Biochemist: The starting design is an antibody Fv against a bacterial ParB-like nuclease family protein. How does it sit?

Target: MRKQYHLRSSLRGLLAWDVHRLIALTETQALPHVSIPLSSIRELDECFWFQDENSPPTCRAIAEHAKLIAETDLAYPLILSSDGRVMDGMHRVAKALMLGREHITAVQFTADPEPDYIGVPEDKLPY

Starting design: VH: EVQLVQSGAEVKKPGSSVKVSCKASGYNATTYPMSWVRQAPGQGLEWMGEIMASLDEIYYAQKFQGRVTITADESTSTAYMELSSLRSEDTAVYYCARVDTGGGGTLAYWGQGTLVTVSS VL: NFMLTQPHSVSESPGKTVTISCTRSSGSIGSNDVQWYQQRPGSAPTTVIYFNRNRPSGVPDRFSGSIDSSSNSASLTISGLKTEDEADYYCQSVDFSAISAVFGGGTKLTVL

Computed backbone of the complex, before any changes:
Amino acid sequence: MRKQYHLRSSLRGLLAWDVHRLIALTETQALPHVSIPLSSIRELDECFWFQDENSPPTCRAIAEHAKLIAETDLAYPLILSSDGRVMDGMHRVAKALMLGREHITAVQFTADPEPDYIGVPEDKLPY
Amino acid sequence: EVQLVQSGAEVKKPGSSVKVSCKASGYNATTYPMSWVRQAPGQGLEWMGEIMASLDEIYYAQKFQGRVTITADESTSTAYMELSSLRSEDTAVYYCARVDTGGGGTLAYWGQGTLVTVSS
Amino acid sequence: NFMLTQPHSVSESPGKTVTISCTRSSGSIGSNDVQWYQQRPGSAPTTVIYFNRNRPSGVPDRFSGSIDSSSNSASLTISGLKTEDEADYYCQSVDFSAISAVFGGGTKLTVL
């Protein structure tokens, strides 16, 4: 089973949320499904998967992401932070864009959950 | 729309204190970290500290340790920075800024700035 | 604790390209994300680059950021210079061990 983390920067280093916990929280909180425009998703125009020298966009890396895009299911909503950042579902966003859609289904936290890890380097996160 | 509105300019005497307010609208000021940055006339940006109210954490730059107090009030959606024992070299524009942790720790939204002048 | 060093000033003609450096004194530049801010006279700073190379919405694509491990520096590059680009520019990163935000000293860009 592949573990996934949503990652953010802070003064104390990397903040990490376990995506499985985020999914469970959206279900427990019964967050409403909303339709949002793809034009509102800032990560489409960011180096989201390739942010530093350790994550170069090699042909292999591109192919691996393309496989994940092909396998993803648009029936599952994106998970958005309270300020509209993608916490989970970026491959679904990419799939929607490739299919020519203008909107995508999301749930959005009204208050962001506490991180699971603070200050743990990405290569030290449990997988 | 996210907006940060700061209190007005102040003229202070040496040895006194100043408390600058920063009211957040479009969100509550306690939801995301808020940094305080100052800029003396003709000088660069100088980080003073940051409150992460959601984690009950406050951090101060070493230079200001003991003279600065940063707080936030959820009920009024307002952050505060108080600087004590003012000297003439504390004359500066003081900014509050909301941290975008999803954007690499960017200071993404800035208040308009508050000029504090310390003179006799 | 590390410092970020920028040139005090740079100048270039309209239509040309300028690069502003931001050199980290200790540890790797690649260990912490670098942001760049533009400050026009009398205004609060605004973000032009975050996460080393990303542009916020509304920032022209003639602004770009990069990281160079060999010189241990970040760079802001502005191509097709316009007179409106005349401003002070600051790099910024986070020092995790000191738990502090670190600004470079700032660079005054003059467009002649």

Structural biologist: All structures and binding outcomes here are computed, not measured. Numbering runs sequentially along each chain, and I mark antibody residues VH or VL. Both chains gather around Leu11 in a target loop, while VH Glu57 pairs with neighboring Arg12. CDR-H1 and CDR-H3 reach the target loop bearing Ser82, Asp83 and Arg85, and VL meets the stretch from Glu46 to Glu53. Each variant is compared with the template, the best design so far.

Biochemist: What does VL serine 100 to tyrosine do?

Structural biologist: This CDR-L3 serine grazes target Leu11. The calculation strongly disfavors tyrosine and yields no reliable pose. There may be too little room for a ring.

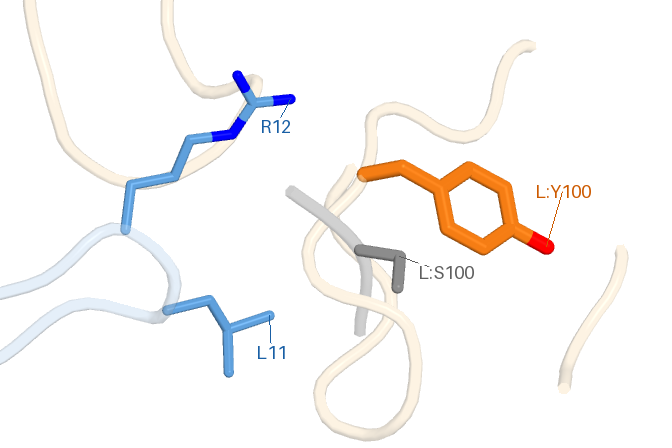
VL serine 100 to tyrosine near target Leu11 and Arg12, with the old side chain gray, the new one orange and target residues blue. The close-ups each come from a single predicted structure, whose polar contacts are dashed; only those that persist from model to model count as bonds in the text.

Biochemist: And VH methionine 52 to phenylalanine?

Structural biologist: The methionine, in CDR-H2, has no consistent target contact. The variant is predicted to bind more weakly. Its placement is uncertain, so contacts cannot explain the loss.

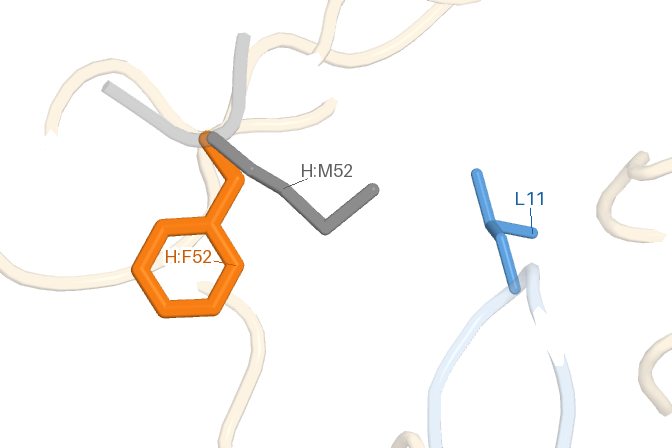
VH methionine 52 to phenylalanine, with target Leu11.

Biochemist: What about VH methionine 52 to isoleucine?

Structural biologist: That is strongly disfavored, again without a dependable pose. Perhaps flexible methionine fits a space that suits neither a ring nor a branched side chain.

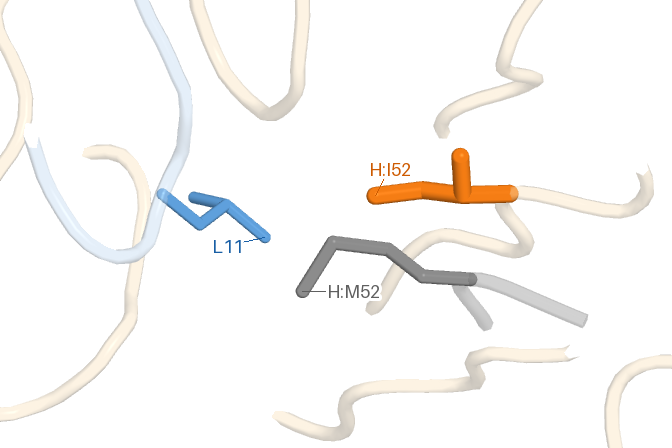
VH methionine 52 to isoleucine, with target Leu11.

Biochemist: How does VH alanine 108 to glutamate fare?

Structural biologist: This CDR-H3 alanine lacks a regular partner on the target. Glutamate is favored by the calculation and enters the template. It forms a salt bridge with Arg42 on a target helix, as VH Asp100 now does too. That charge pairing probably outweighs a lost hydrogen bond from VH Tyr32 to target Ser82.

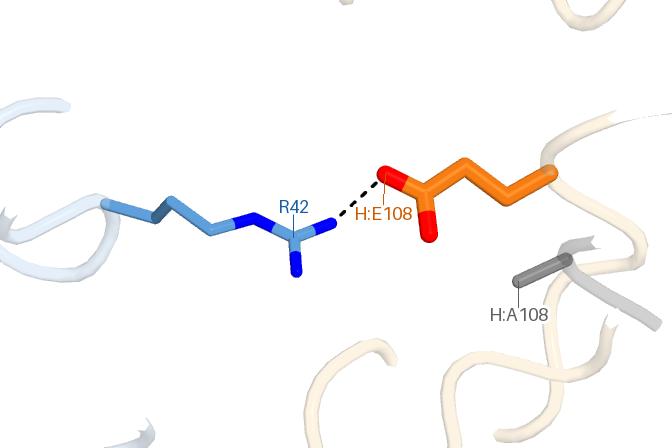
VH alanine 108 to glutamate, with target Arg42.

Biochemist: And VH aspartate 100 to glutamate?

Structural biologist: From CDR-H3, the aspartate bridges target Arg42 and Arg85, close to the like charge of Asp83. Weaker binding is predicted for glutamate, and no pose is trustworthy. Since the charge is unchanged, side-chain length seems to matter.

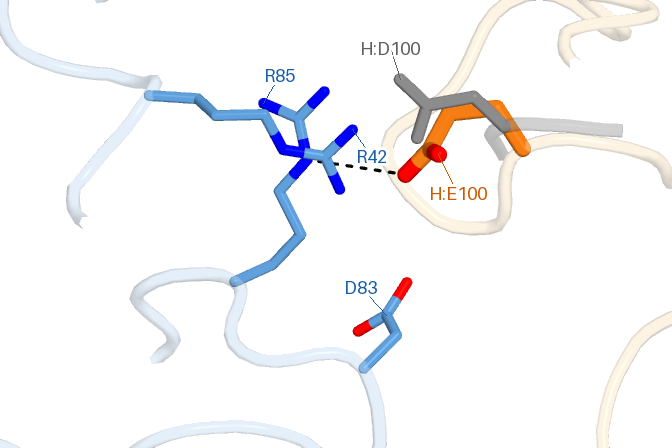
VH aspartate 100 to glutamate, with target Arg42, Asp83 and Arg85.

Biochemist: What happens with VH threonine 31 to serine?

Structural biologist: The threonine sits in CDR-H1 without a lasting target contact. This variant is predicted to bind more tightly and becomes the template. Serine hydrogen-bonds to target Ser82 and rests against both it and Asp83. Dropping the methyl group may let the hydroxyl approach.

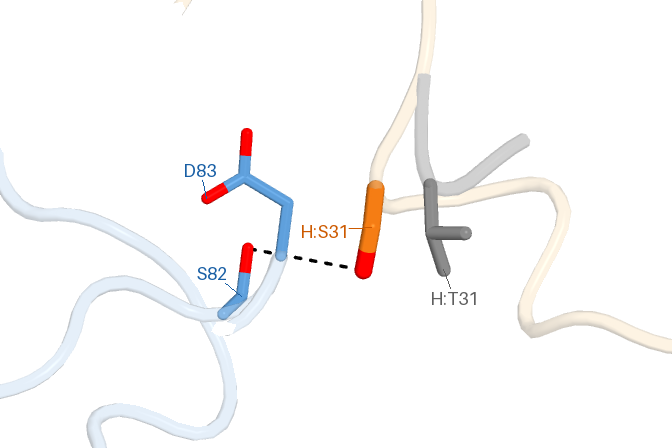
VH threonine 31 to serine, with target Ser82 and Asp83.

Biochemist: And VH glycine 103 to lysine?

Structural biologist: This CDR-H3 glycine just brushes target Arg85. Lysine is heavily disfavored by the calculation. It gains a salt bridge to target Glu46 but brings positive charge beside Arg42 and Arg85, while VL Tyr50 and VL Asp33 lose hydrogen bonds. Those costs probably exceed the gains here and elsewhere.

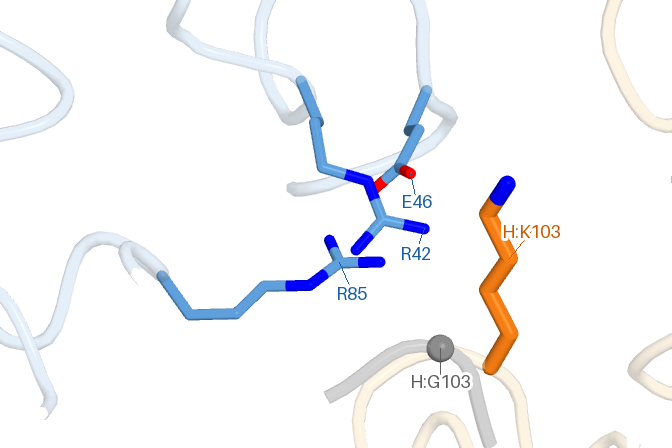
VH glycine 103 to lysine, with target Arg42, Glu46 and Arg85.

Biochemist: What about VL phenylalanine 96 to asparagine?

Structural biologist: The ring, in CDR-L3, lies against target Gly13. The calculation favors asparagine, so it is carried forward. It keeps that contact and adds hydrogen bonds to the backbone of target Ser10 and Leu11. An amide likely suits this loop because it can satisfy backbone polar groups.

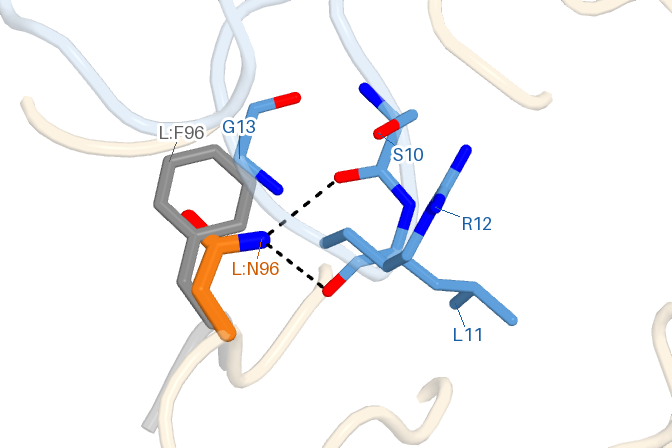
VL phenylalanine 96 to asparagine, with target Ser10, Leu11, Arg12 and Gly13.

Biochemist: How about VH serine 54 to valine?

Structural biologist: This CDR-H2 serine makes no persistent target contact. The variant is predicted to bind more weakly. Valine only skims target Asp112, and VH Ser31 loses its hold on target Ser82 and Asp83, suggesting an indirect cost.

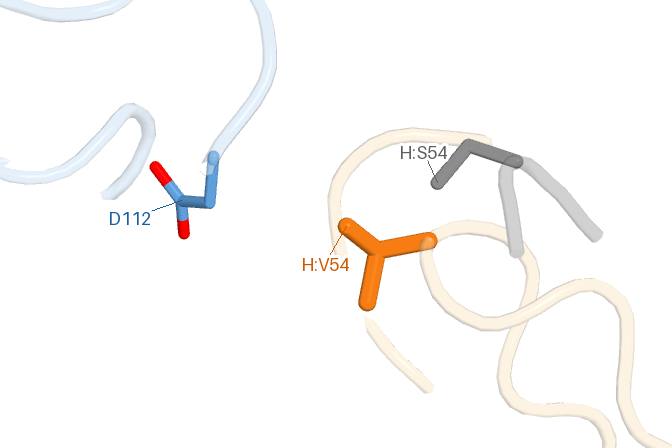
VH serine 54 to valine, with target Asp112 and the old binder laid onto the new pose.

Biochemist: And VH glutamate 50 to methionine?

Structural biologist: The glutamate, in CDR-H2, presses against target Leu11. Predicted binding is much weaker with methionine. It still touches that leucine, but the pose shifts. Glutamate may help position the antibody, though its target contacts do not show how.

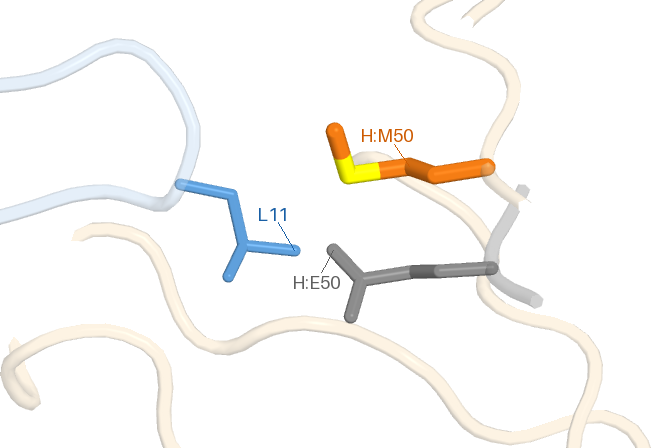
VH glutamate 50 to methionine, with target Leu11.

Biochemist: What does VH tyrosine 32 to arginine do?

Structural biologist: This CDR-H1 tyrosine leans on target Asp83 and hydrogen-bonds to its backbone. The calculation strongly disfavors the replacement. Arginine forms a salt bridge with that aspartate, but the backbone bond disappears, along with the contacts of VH Ser31. Charge pairing apparently cannot make up for the lost fit.

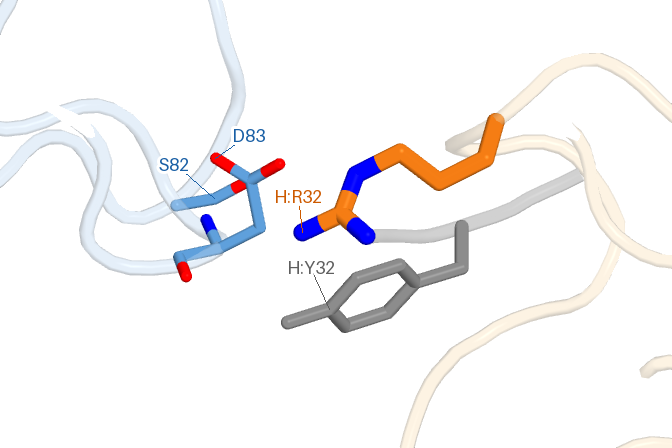
VH tyrosine 32 to arginine, with target Ser82 and Asp83.

Biochemist: And VL tyrosine 50 to arginine?

Structural biologist: This framework tyrosine touches and hydrogen-bonds to target Glu46. The variant is predicted to bind far more weakly. Arginine pairs with the glutamate but lies near target Arg42 and Arg85, which probably repel it. VH Ser31 and VL Asp33 also lose hydrogen bonds.

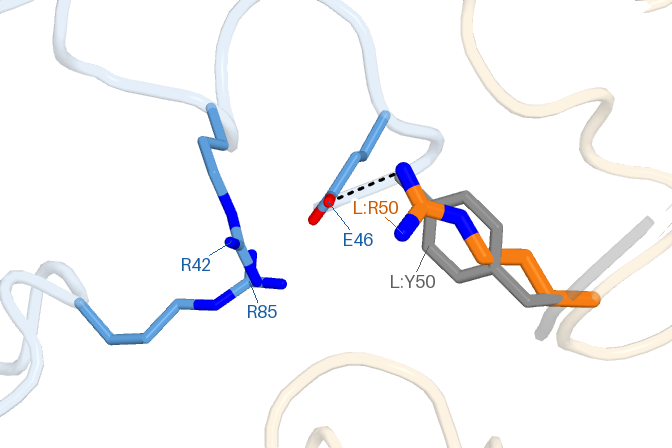
VL tyrosine 50 to arginine, with target Arg42, Glu46 and Arg85.

Biochemist: How does VH glycine 103 to arginine compare with the template?

Structural biologist: It replaces the glycine that lightly touches target Arg85, and is strongly disfavored by the calculation. No convincing pose emerges. As with lysine, positive charge, bulk or lost backbone freedom could be responsible.

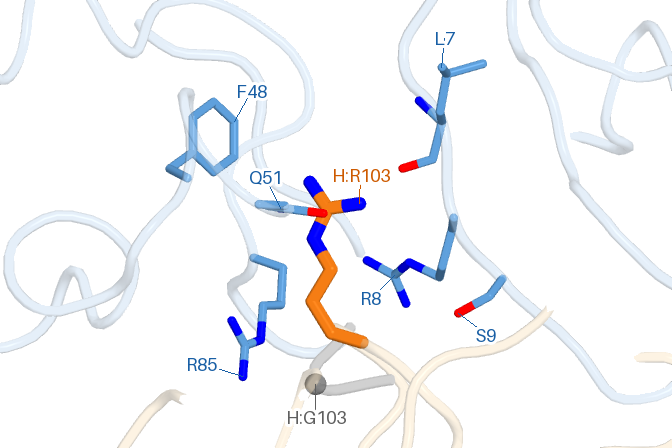
VH glycine 103 to arginine, laid onto the earlier design's pose, with target residues including Arg8, Phe48, Gln51 and Arg85.

Biochemist: What about VL isoleucine 99 to tryptophan?

Structural biologist: This CDR-L3 isoleucine nestles against target Leu11. Predicted binding is about the same, so the template keeps isoleucine. Tryptophan lies against target Arg12 instead, plausibly an even trade.

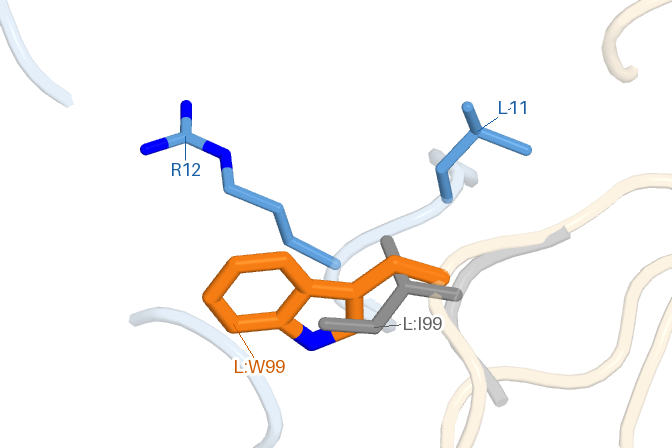
VL isoleucine 99 to tryptophan, with target Leu11 and Arg12.

Biochemist: And VL aspartate 33 to proline?

Structural biologist: The aspartate, in CDR-L1, hydrogen-bonds to Ser9 on a target strand. Proline is favored by the calculation and joins the template. It sits against that serine, while VL Arg53 gains a hydrogen bond to the backbone of target Phe50. The rigid ring may steady a useful loop shape.

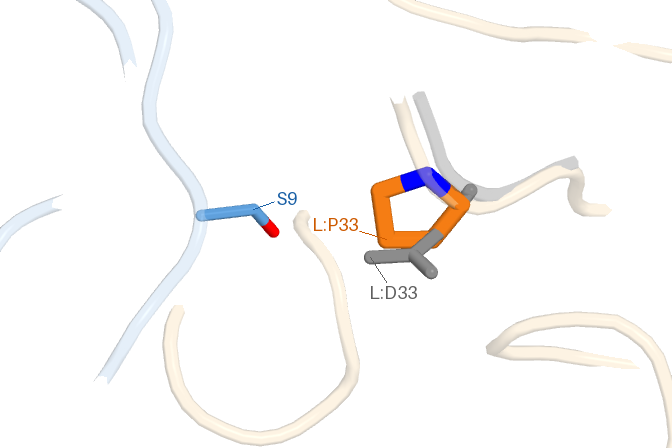
VL aspartate 33 to proline, with target Ser9.

Biochemist: What happens with VH aspartate 100 to isoleucine?

Structural biologist: The aspartate still pairs with target Arg42 and Arg85. Much weaker binding is predicted for this variant. Isoleucine scarcely reaches the former, both salt bridges vanish, and VH Ser31 loses its contacts. Together with the glutamate variant, this suggests that both charge and length count.

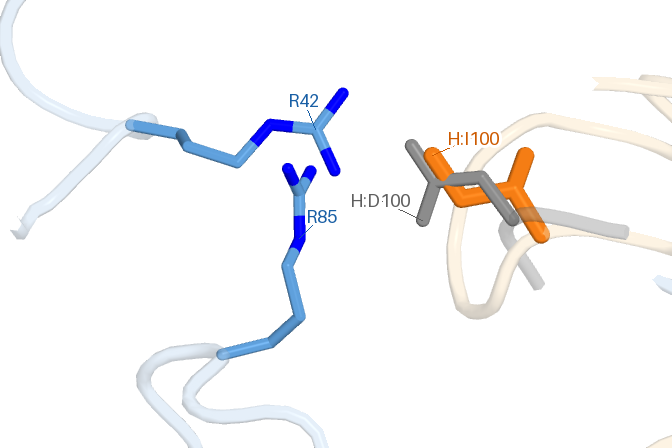
VH aspartate 100 to isoleucine, with target Arg42 and Arg85.

Biochemist: And VH threonine 101 to tryptophan?

Structural biologist: This CDR-H3 threonine hydrogen-bonds to target Arg8. The calculation is essentially indifferent, and threonine stays. Tryptophan spreads along target Arg8 through Leu11, so broader packing may just offset the lost bond.

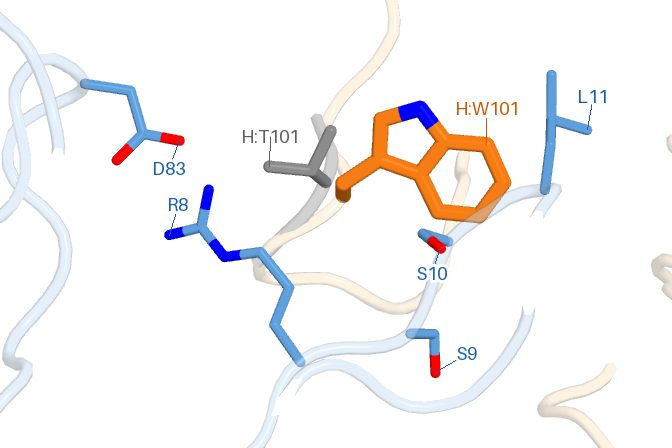
VH threonine 101 to tryptophan, with target Arg8, Ser9, Ser10, Leu11 and Asp83.

Biochemist: Which design ranks highest overall?

Structural biologist: The one combining VH alanine 108 to glutamate, VH threonine 31 to serine, VL phenylalanine 96 to asparagine and VL aspartate 33 to proline. It is predicted to bind far more tightly than the start, with a confidently modelled interface.

Its sequence: VH: EVQLVQSGAEVKKPGSSVKVSCKASGYNATSYPMSWVRQAPGQGLEWMGEIMASLDEIYYAQKFQGRVTITADESTSTAYMELSSLRSEDTAVYYCARVDTGGGGTLEYWGQGTLVTVSS VL: NFMLTQPHSVSESPGKTVTISCTRSSGSIGSNPVQWYQQRPGSAPTTVIYFNRNRPSGVPDRFSGSIDSSSNSASLTISGLKTEDEADYYCQSVDNSAISAVFGGGTKLTVL

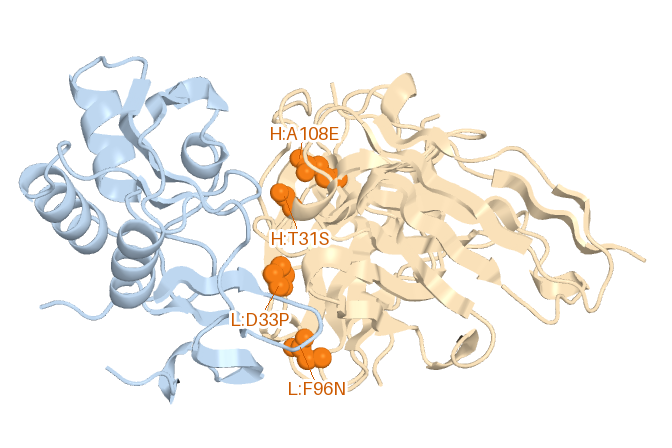
The whole final complex, with the target pale blue, the binder pale orange and side chains that differ from the start as orange spheres.

Biochemist: So what does this target want from a binder?

Structural biologist: The predictions favor acids facing target Arg42 and Arg85: short VH Asp100 bridging both, and VH Glu108 reaching the former. They favor hydrogen bonds to the target's loop backbones from VH Ser31, VH Tyr32 and VL Asn96, along with VL Pro33 against target Ser9 and VL Tyr50 against target Glu46. Target Leu11 stays surrounded by VH Trp47, Glu50 and Tyr59 and VL Val94 and Ile99.

They disfavor positive charge at VH 103 and VL 50, near the target's arginines, and at VH 32, even when a salt bridge forms. They also argue for keeping VL Ser100, VH Ser54 and VH Gly103 small, and for retaining VH Glu50 and VH Met52. Tryptophan is tolerated at VL 99 or VH 101, but brings no predicted gain.